# Mutating an antibody Fv against a DUF1797 family protein

The target was a DUF1797 family protein from Lactobacillales.

Target sequence: MVDSKLKEIINRLAKTTEAEETNRTRRFARDGEDVCAVTYDPTTGSFTFEDLKRNESYEFDNIDLAAIEVFDIL

Starting heavy and light chains, each numbered sequentially: VH: EVQLEESGGGLVTPGGSLRLSCAASGYTIGDRSTSWVRQTPEKRLEWVAFIRRYSDDTSYPDTVKGRFTISRDDAKNTLYLQMSSLQSEDTAMYYCTRLLALIFEYWGRGTTLTVSS VL: QAVVTQESALTTSPGETVTLTCRSSTGAITEGDYANWVQEKPDHLFTGLIGATNNRIAGVPVRFSGSLIGGKAALTITGAQTEDEAIYFCALAELYSAVFGGGTKLTVL

Structure prediction before any mutation:
Amino acid sequence: MVDSKLKEIINRLAKTTEAEETNRTRRFARDGEDVCAVTYDPTTGSFTFEDLKRNESYEFDNIDLAAIEVFDIL
Amino acid sequence: EVQLEESGGGLVTPGGSLRLSCAASGYTIGDRSTSWVRQTPEKRLEWVAFIRRYSDDTSYPDTVKGRFTISRDDAKNTLYLQMSSLQSEDTAMYYCTRLLALIFEYWGRGTTLTVSS
Amino acid sequence: QAVVTQESALTTSPGETVTLTCRSSTGAITEGDYANWVQEKPDHLFTGLIGATNNRIAGVPVRFSGSLIGGKAALTITGAQTEDEAIYFCALAELYSAVFGGGTKLTVL
Repeated sequence: MVDSKLKEIINRLAKTTEAEETNRTRRFARDGEDVCAVTYDPTTGSFTFEDLKRNESYEFDNIDLAAIEVFDIL
Repeated sequence: EVQLEESGGGLVTPGGSLRLSCAASGYTIGDRSTSWVRQTPEKRLEWVAFIRRYSDDTSYPDTVKGRFTISRDDAKNTLYLQMSSLQSEDTAMYYCTRLLALIFEYWGRGTTLTVSS
Repeated sequence: QAVVTQESALTTSPGETVTLTCRSSTGAITEGDYANWVQEKPDHLFTGLIGATNNRIAGVPVRFSGSLIGGKAALTITGAQTEDEAIYFCALAELYSAVFGGGTKLTVL
């Protein structure tokens, strides 16, 4: 099986969009330290990407863009 | 307050070489992916180089592959586009553009390259 | 390689709604093409407006919106203003690459 870091990120973000999900935030670590978090807001349909080291955030309506941001920072 | 400023354009004869610079201010150049995009005299936009944030991963279209090299100097907060074996078809205004994921977010004002005998 | 085609020119009036379109030679444009819209104003002033079909860039007026309509990417300006007179480029993006359309000159009279 070919491992895919991006596929894993997308799968984790997709779970935040499910109707029964109660924790809509996923944190991602690099070298044991959280470097970003992504939160889905079902009322807007948007993902908020947070760069935890730079205290920056960006909103995306597209899961792929949020996943790319996570992929790049890891 | 994000700004991108290209420089280094000029007149070059066919077969020549030139290096363009893109100085970033208001952010750290290596924190975002950046592309070079050129606008030809016919007003067409063409992507010509990409460098991925946090890495030396680069990409080029076949039209410039092997002739153009994008690089980043983090100490100077500057990108470069090294161009060689220049042809008349490379005549254009060259822009660096900061990407947010796959989104062309901020653009510089451009620098002109003219390749002419 | 895809050829991205746009209307060469469109004319509208202040207060009107106008839609610019973007078509790919290889088939219908989908969310997987991550369509971008970029505005060029005089003196080579380029500004990103929208990416990934409908993701408005911060600071872009809400009158600009993006969508997919009938297999084309679309940029809609709801209530056009005179300062919206510009050239608008569509781009289809992938990781590490993009293909631009030929641009649409929008005149606001």

Every structure and outcome here came from computational prediction, and none was measured in a laboratory.

1. The first step combined heavy L100H with light N55D. Heavy L100 lay against target Y58 and F60, while light N55 touched target F60 and L65 and hydrogen-bonded to the backbone of target D61. The predicted effect was negative, and the complex could not be modelled reliably. Aspartate cannot donate a hydrogen bond as asparagine does, and histidine may have been too polar for the aromatic patch.

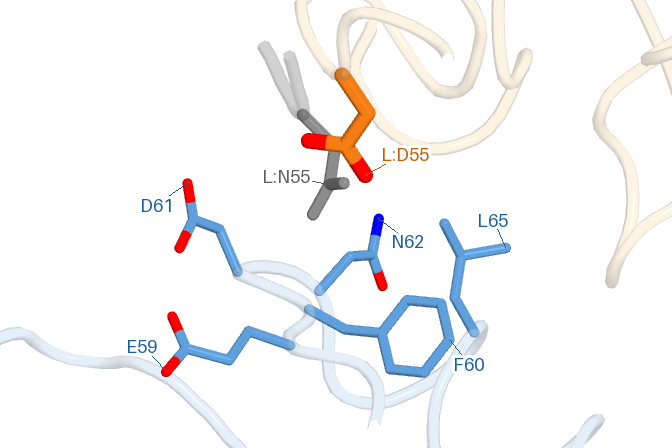
Light N55D is shown near target E59, F60, D61 and L65, with the old side chain gray, the new one orange and target residues blue. The close-ups each come from a single predicted structure, whose polar contacts are dashed; only those that persist from model to model count as bonds in the text.

2. Heavy L100I and light N55L altered the same contacts around target Y58, F60 and D61. This pair came out behind in the prediction, with an uncertain pose. Both new residues are hydrophobic, but leucine has no hydrogen-bonding side chain and isoleucine branches closer to the backbone, so either could have spoiled the fit.

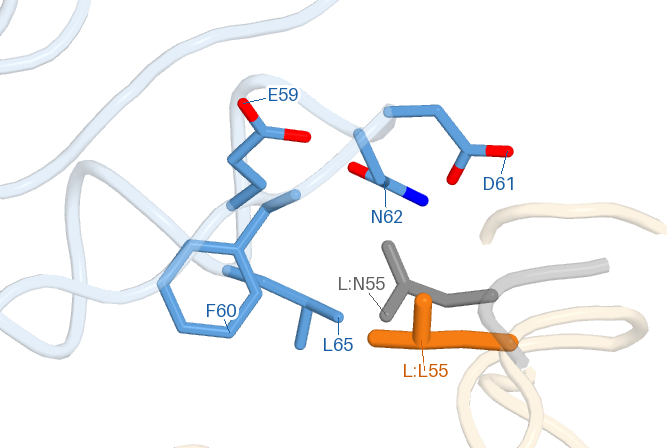
Light N55L is shown beside target E59, F60, D61 and L65.

3. Heavy A101S was paired with heavy I103F. Both old residues touched target L65, and A101 also met target I68 and E69, bonding to the latter through its own backbone. The prediction was essentially unchanged. Serine added a hydrogen bond to the target L65 backbone, and phenylalanine kept the L65 contact. Elsewhere, heavy R32 switched its salt bridge from target E69 to E56 and light N55 lost its backbone partner, so gains and losses may have cancelled. Neither mutation was kept.

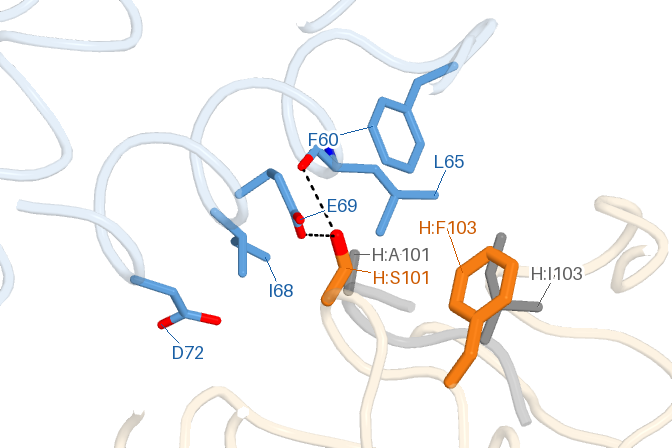
Heavy A101S and I103F are shown with target F60, L65, I68 and E69.

4. Heavy A101S returned, now with heavy D31F, which replaced a salt bridge partner of target R54. The result was a better predicted binder and became the best design so far. F31 still rested against R54, and S101 again bonded to the target L65 backbone while keeping its backbone bond to E69. An aromatic ring can pair well with arginine, and serine adds a hydroxyl with little bulk. Either could have supplied the gain.

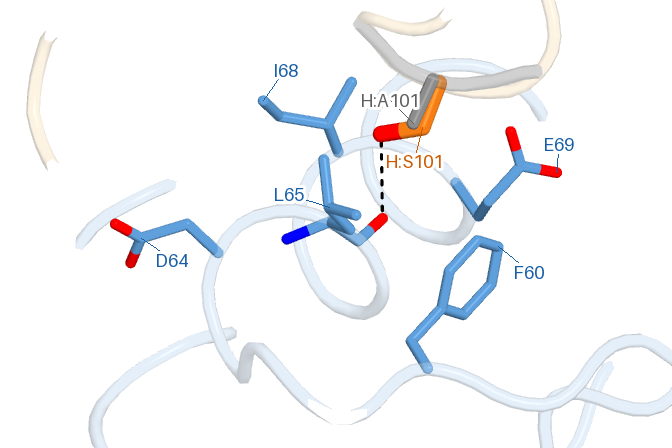
Heavy A101S is shown among target F60, L65, I68 and E69.

5. With both mutations carried forward, this step tried heavy F31Q and R53N. F31 touched target R54, and heavy R53 formed salt bridges with target E69 and D72. The variant was inferior by the score, and its placement was unreliable. Asparagine is short and neutral, so losing the charge pairing is a plausible cause, though the ring at heavy 31 went too.

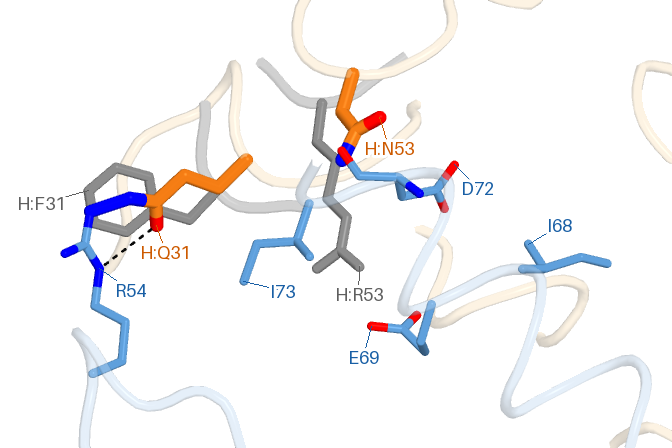
Heavy R53N and F31Q are shown with target R54, E69, D72 and I73.

6. Heavy F31M changed the neighbor of target R54, and heavy L102D changed a leucine nestled against target L65 and I68. Together they were predicted to destabilize the complex greatly, leaving no trustworthy pose. A carboxylate is costly to bury against hydrophobic residues, which makes L102D the likelier culprit, although it was not tested alone.

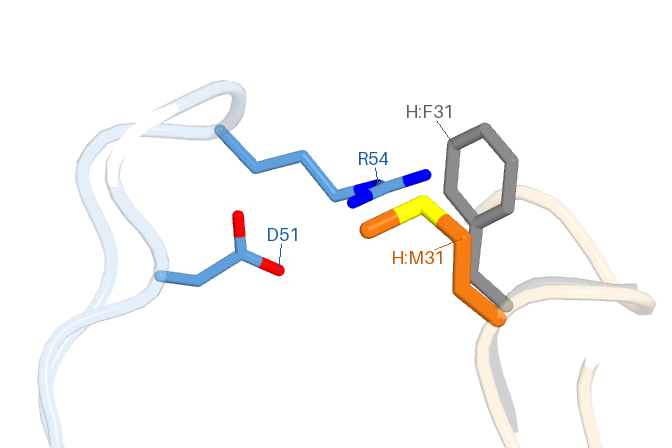
Heavy F31M is shown near target D51 and R54, with the variant overlaid on the earlier design's pose.

7. Heavy F31D restored the original residue beside target R54, while heavy L100Y put a ring where leucine met target Y58 and F60. The variant was a poorer predicted binder, with no dependable structure. Tyrosine may have been too large, or the reversion may have undone the gain from step 4.

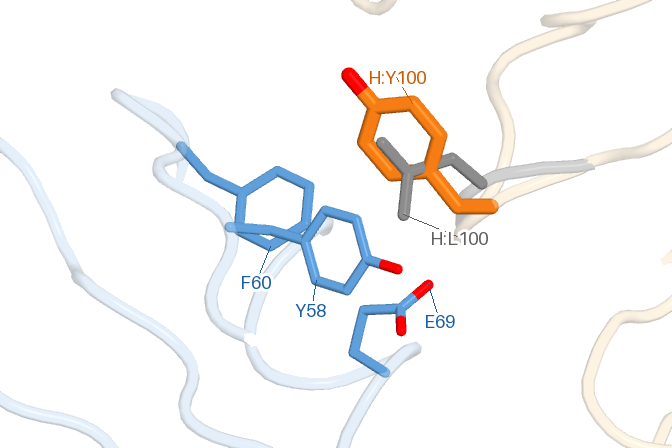
Heavy L100Y is shown beside target Y58, F60 and E69.

8. Heavy S101G and light A52G trimmed two small residues that touched target L65, with the serine also bonding to its backbone. The predicted effect was strongly negative, and the binding geometry was unresolved. Glycine offers no side chain and loosens a loop, so even these small groups may have helped seat the antibody.

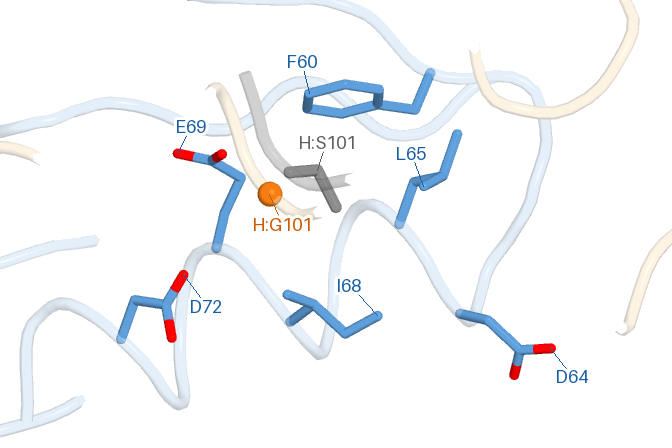
Heavy S101G is shown with target F60, L65, I68 and E69.

9. Heavy L100Q and L102W replaced the leucines facing target Y58 and F60, and target L65 and I68, respectively. The pair came out behind the best design so far in the prediction and could not be placed with confidence. Glutamine brought polarity and tryptophan brought bulk to a surface that seemed to suit medium-sized aliphatic side chains.

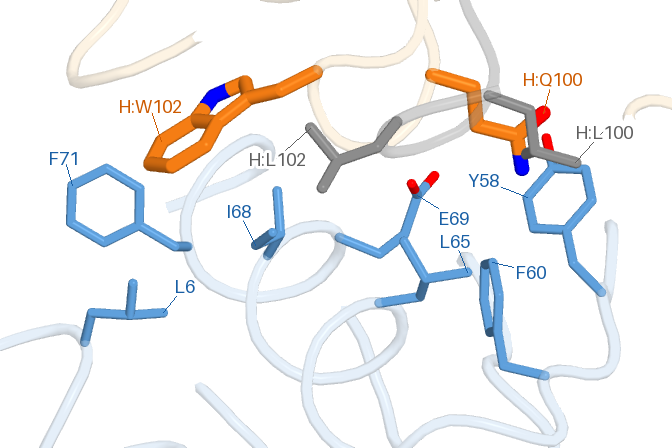
Heavy L102W and L100Q are shown among target Y58, F60, L65, I68 and F71.

10. Next came heavy S101T, at the contact with target L65 and E69, and light L95I, at the contact with target I68. By the score this design was inferior, and its pose was doubtful. Both mutations are conservative, but each adds a branch next to the backbone, which a snug site may not accommodate.

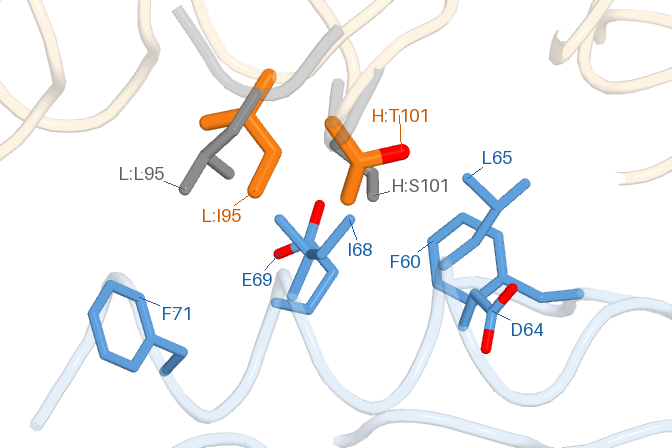
Heavy S101T and light L95I are shown with target L65, I68, E69 and F71.

11. Heavy F31V shrank the side chain against target R54, and heavy S101D replaced the serine bonded to target L65 and E69. The combination fell far behind in the prediction, without a credible pose. Aspartate would bring negative charge close to E69, probably an unfavorable pairing, while valine would cover less of R54.

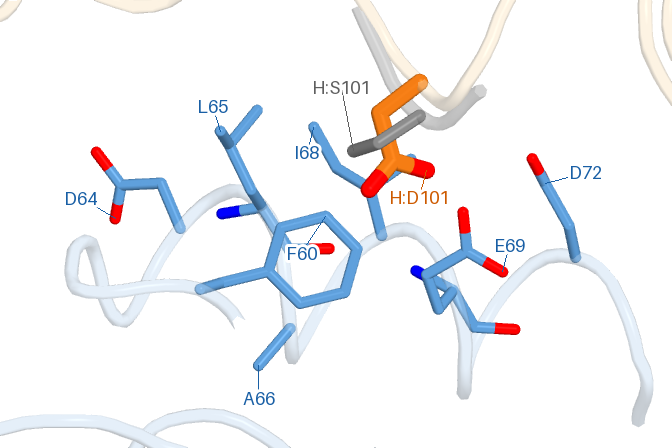
Heavy S101D is shown near target D64, L65, E69 and D72.

12. Heavy S101Y changed that serine again, alongside light Y34L, where tyrosine touched and hydrogen-bonded to target D64. This was a much poorer predicted binder, and no reliable complex emerged. A ring may not fit where alanine and serine had, and leucine could not supply the bond to D64.

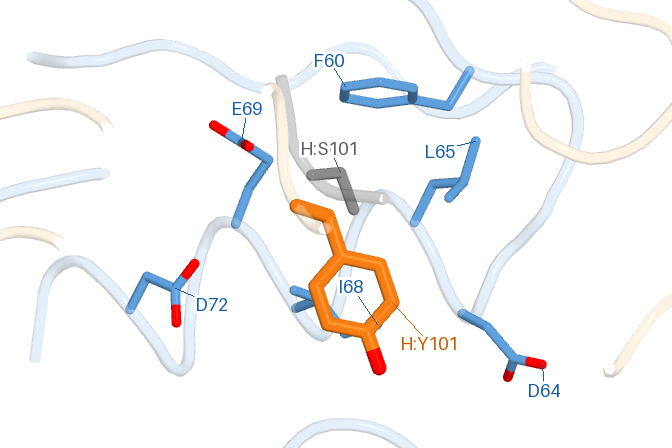
Heavy S101Y is shown near target L65, I68 and E69, overlaid on the earlier design's pose.

13. Heavy Y54L was combined with light N55Q. The tyrosine touched target D72 and I73, and the asparagine touched target L65 and bonded to the target D61 backbone. The predicted effect was strongly positive, making this the best design so far. Heavy L54 settled against target R54 and I73, while light Q55 met target F60 and bonded to the backbones of both E59 and D61. Glutamine's extra reach plausibly helped, though leucine may share the credit. The gain came even though heavy R32 lost contact with target Y58.

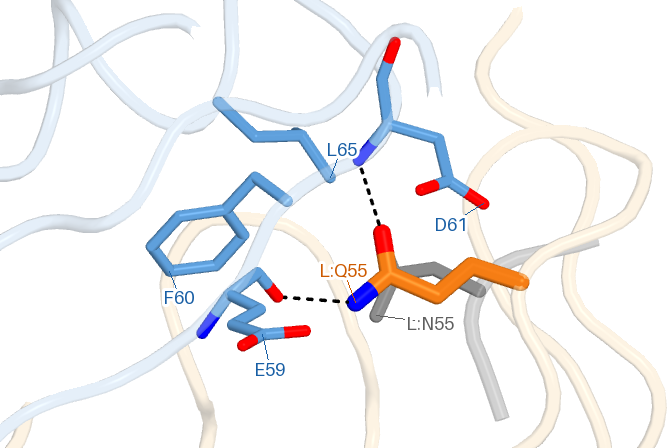
Light N55Q is shown beside target E59, F60, D61 and L65.

14. On that new background, heavy L54G removed the side chain touching target R54 and I73, and light Y34M replaced the hydrogen-bond partner of target D64. The pair was predicted to destabilize the complex severely, and the pose became uncertain. Lost hydrophobic contact and the missing tyrosine hydroxyl were both reasonable explanations.

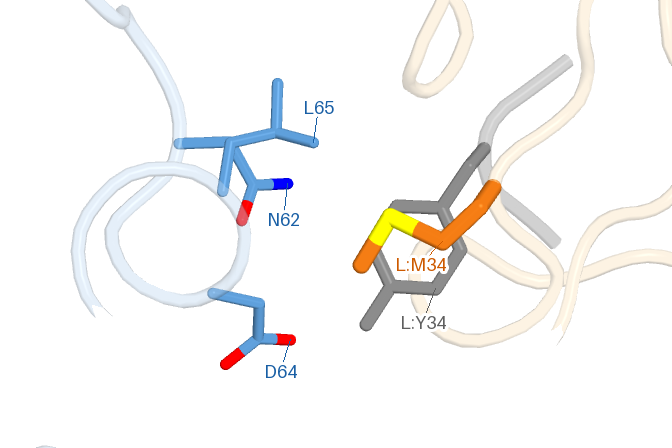
Light Y34M is shown with target N62, D64 and L65.

15. Heavy L54Y restored tyrosine near target R54 and I73, while light Q55Y replaced the glutamine bonded to target E59 and D61. The design was far inferior by the score. Heavy Y54 now touched target R30 and I73, and light Y55 kept the target F60 contact but made neither backbone bond. Heavy R32 gained contacts with target E56 and Y58, whereas heavy S101 lost target F60 and heavy I103 lost target L65. The missing bonds and disturbed central packing probably outweighed the additions.

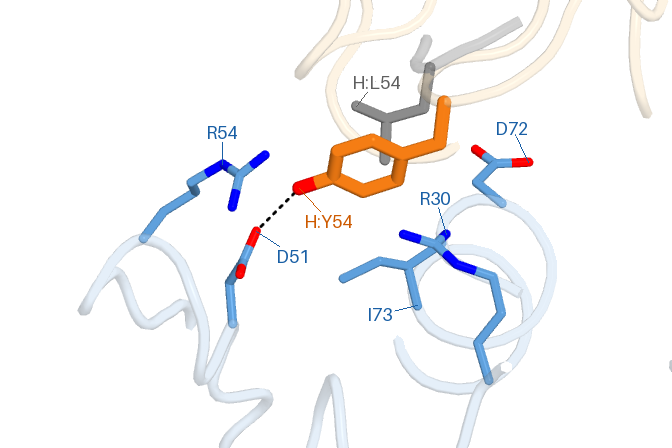
Heavy L54Y is shown among target R30, R54, D72 and I73.

16. Heavy F31W enlarged the ring against target R54, and light L95M replaced the leucine touching target I68. This variant came out ahead in the prediction and became the best design so far. W31 reached target E56 as well as R54, and M95 met target F71 in place of I68. The broader ring and the flexible methionine may each have improved the fit.

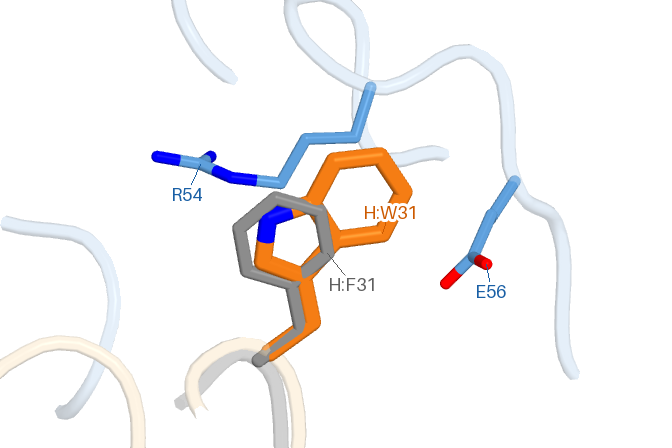
Heavy F31W is shown with target R54 and E56.

17. With those mutations retained, heavy R53Y removed the arginine paired with target E69 and D72, and heavy R98F replaced one that only grazed target Y58. The predicted effect was sharply negative, with no well-defined pose. Two positive charges had been taken from an antibody facing an acidic surface. R98 may also have supported its own loop, so the cause remained ambiguous.

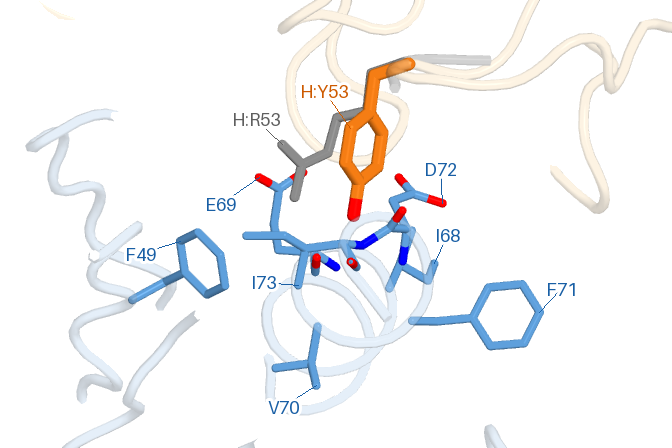
Heavy R53Y is shown near target E69, F71, D72 and I73, overlaid on the earlier design's pose.

18. Heavy W31D and light Q55N put the starting residues back, replacing the tryptophan against target R54 and E56 and the glutamine along target E59, F60 and D61. The result was a far poorer predicted binder. D31 recovered its salt bridge with R54 but lost E56, and N55 kept only the D61 backbone bond. The salt bridge apparently could not make up for the reach lost at the two positions.

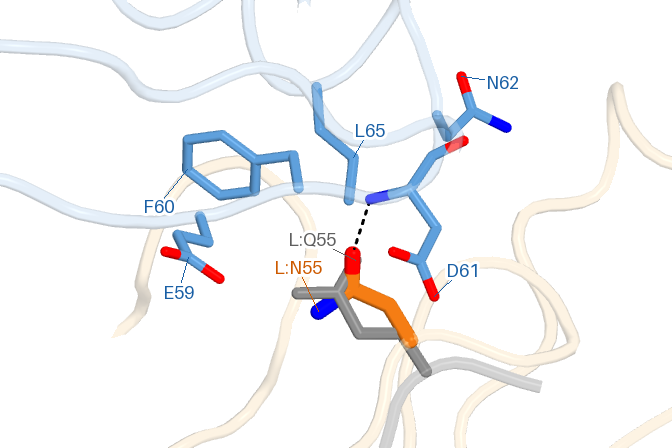
Light Q55N is shown beside target E59, F60, D61 and L65.

The best design overall came from step 16 and carried heavy D31W, Y54L and A101S with light N55Q and L95M. It was a far better predicted binder than the start, and its interface was modelled with confidence.

Final sequences: VH: EVQLEESGGGLVTPGGSLRLSCAASGYTIGWRSTSWVRQTPEKRLEWVAFIRRLSDDTSYPDTVKGRFTISRDDAKNTLYLQMSSLQSEDTAMYYCTRLLSLIFEYWGRGTTLTVSS VL: QAVVTQESALTTSPGETVTLTCRSSTGAITEGDYANWVQEKPDHLFTGLIGATNQRIAGVPVRFSGSLIGGKAALTITGAQTEDEAIYFCALAEMYSAVFGGGTKLTVL

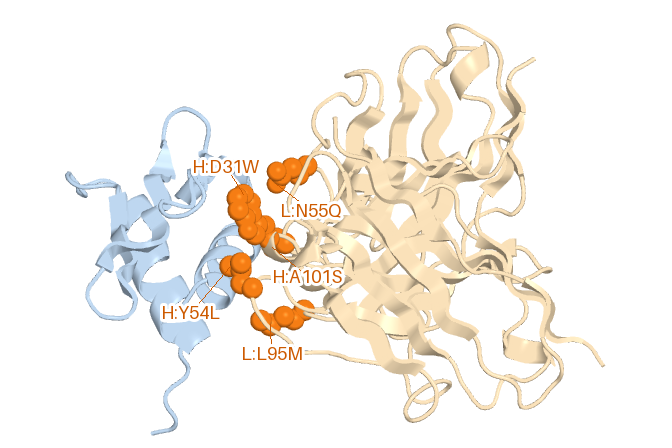
The whole final complex is shown with the target pale blue, the binder pale orange and side chains that differ from the start as orange spheres.

Because mutations came in pairs, the preferences at single positions remain inferences. At the center, the predictions favor hydrophobic cover for target Y58, F60, L65 and I68, supplied by heavy L100, L102 and I103 and light A52. Heavy 101 appears to need a small side chain, with serine able to bond to the target L65 backbone. Around this core, they favor heavy R32, R52 and R53 facing target E69 and D72, light Y34 bonding to target D64, and light Q55 reaching the backbone of target E59 and D61. A large aromatic at heavy 31 suits target R54 and E56, leucine at heavy 54 suits target R54 and I73, and methionine at light 95 suits target F71.

The predictions argue against aspartate in the center, bulk or branching at heavy 101, and glycine at contact positions. They also discourage replacing the leucines at heavy 100 and 102, removing the charge at heavy 53, or giving up the hydrogen-bonding side chains at light 34 and 55.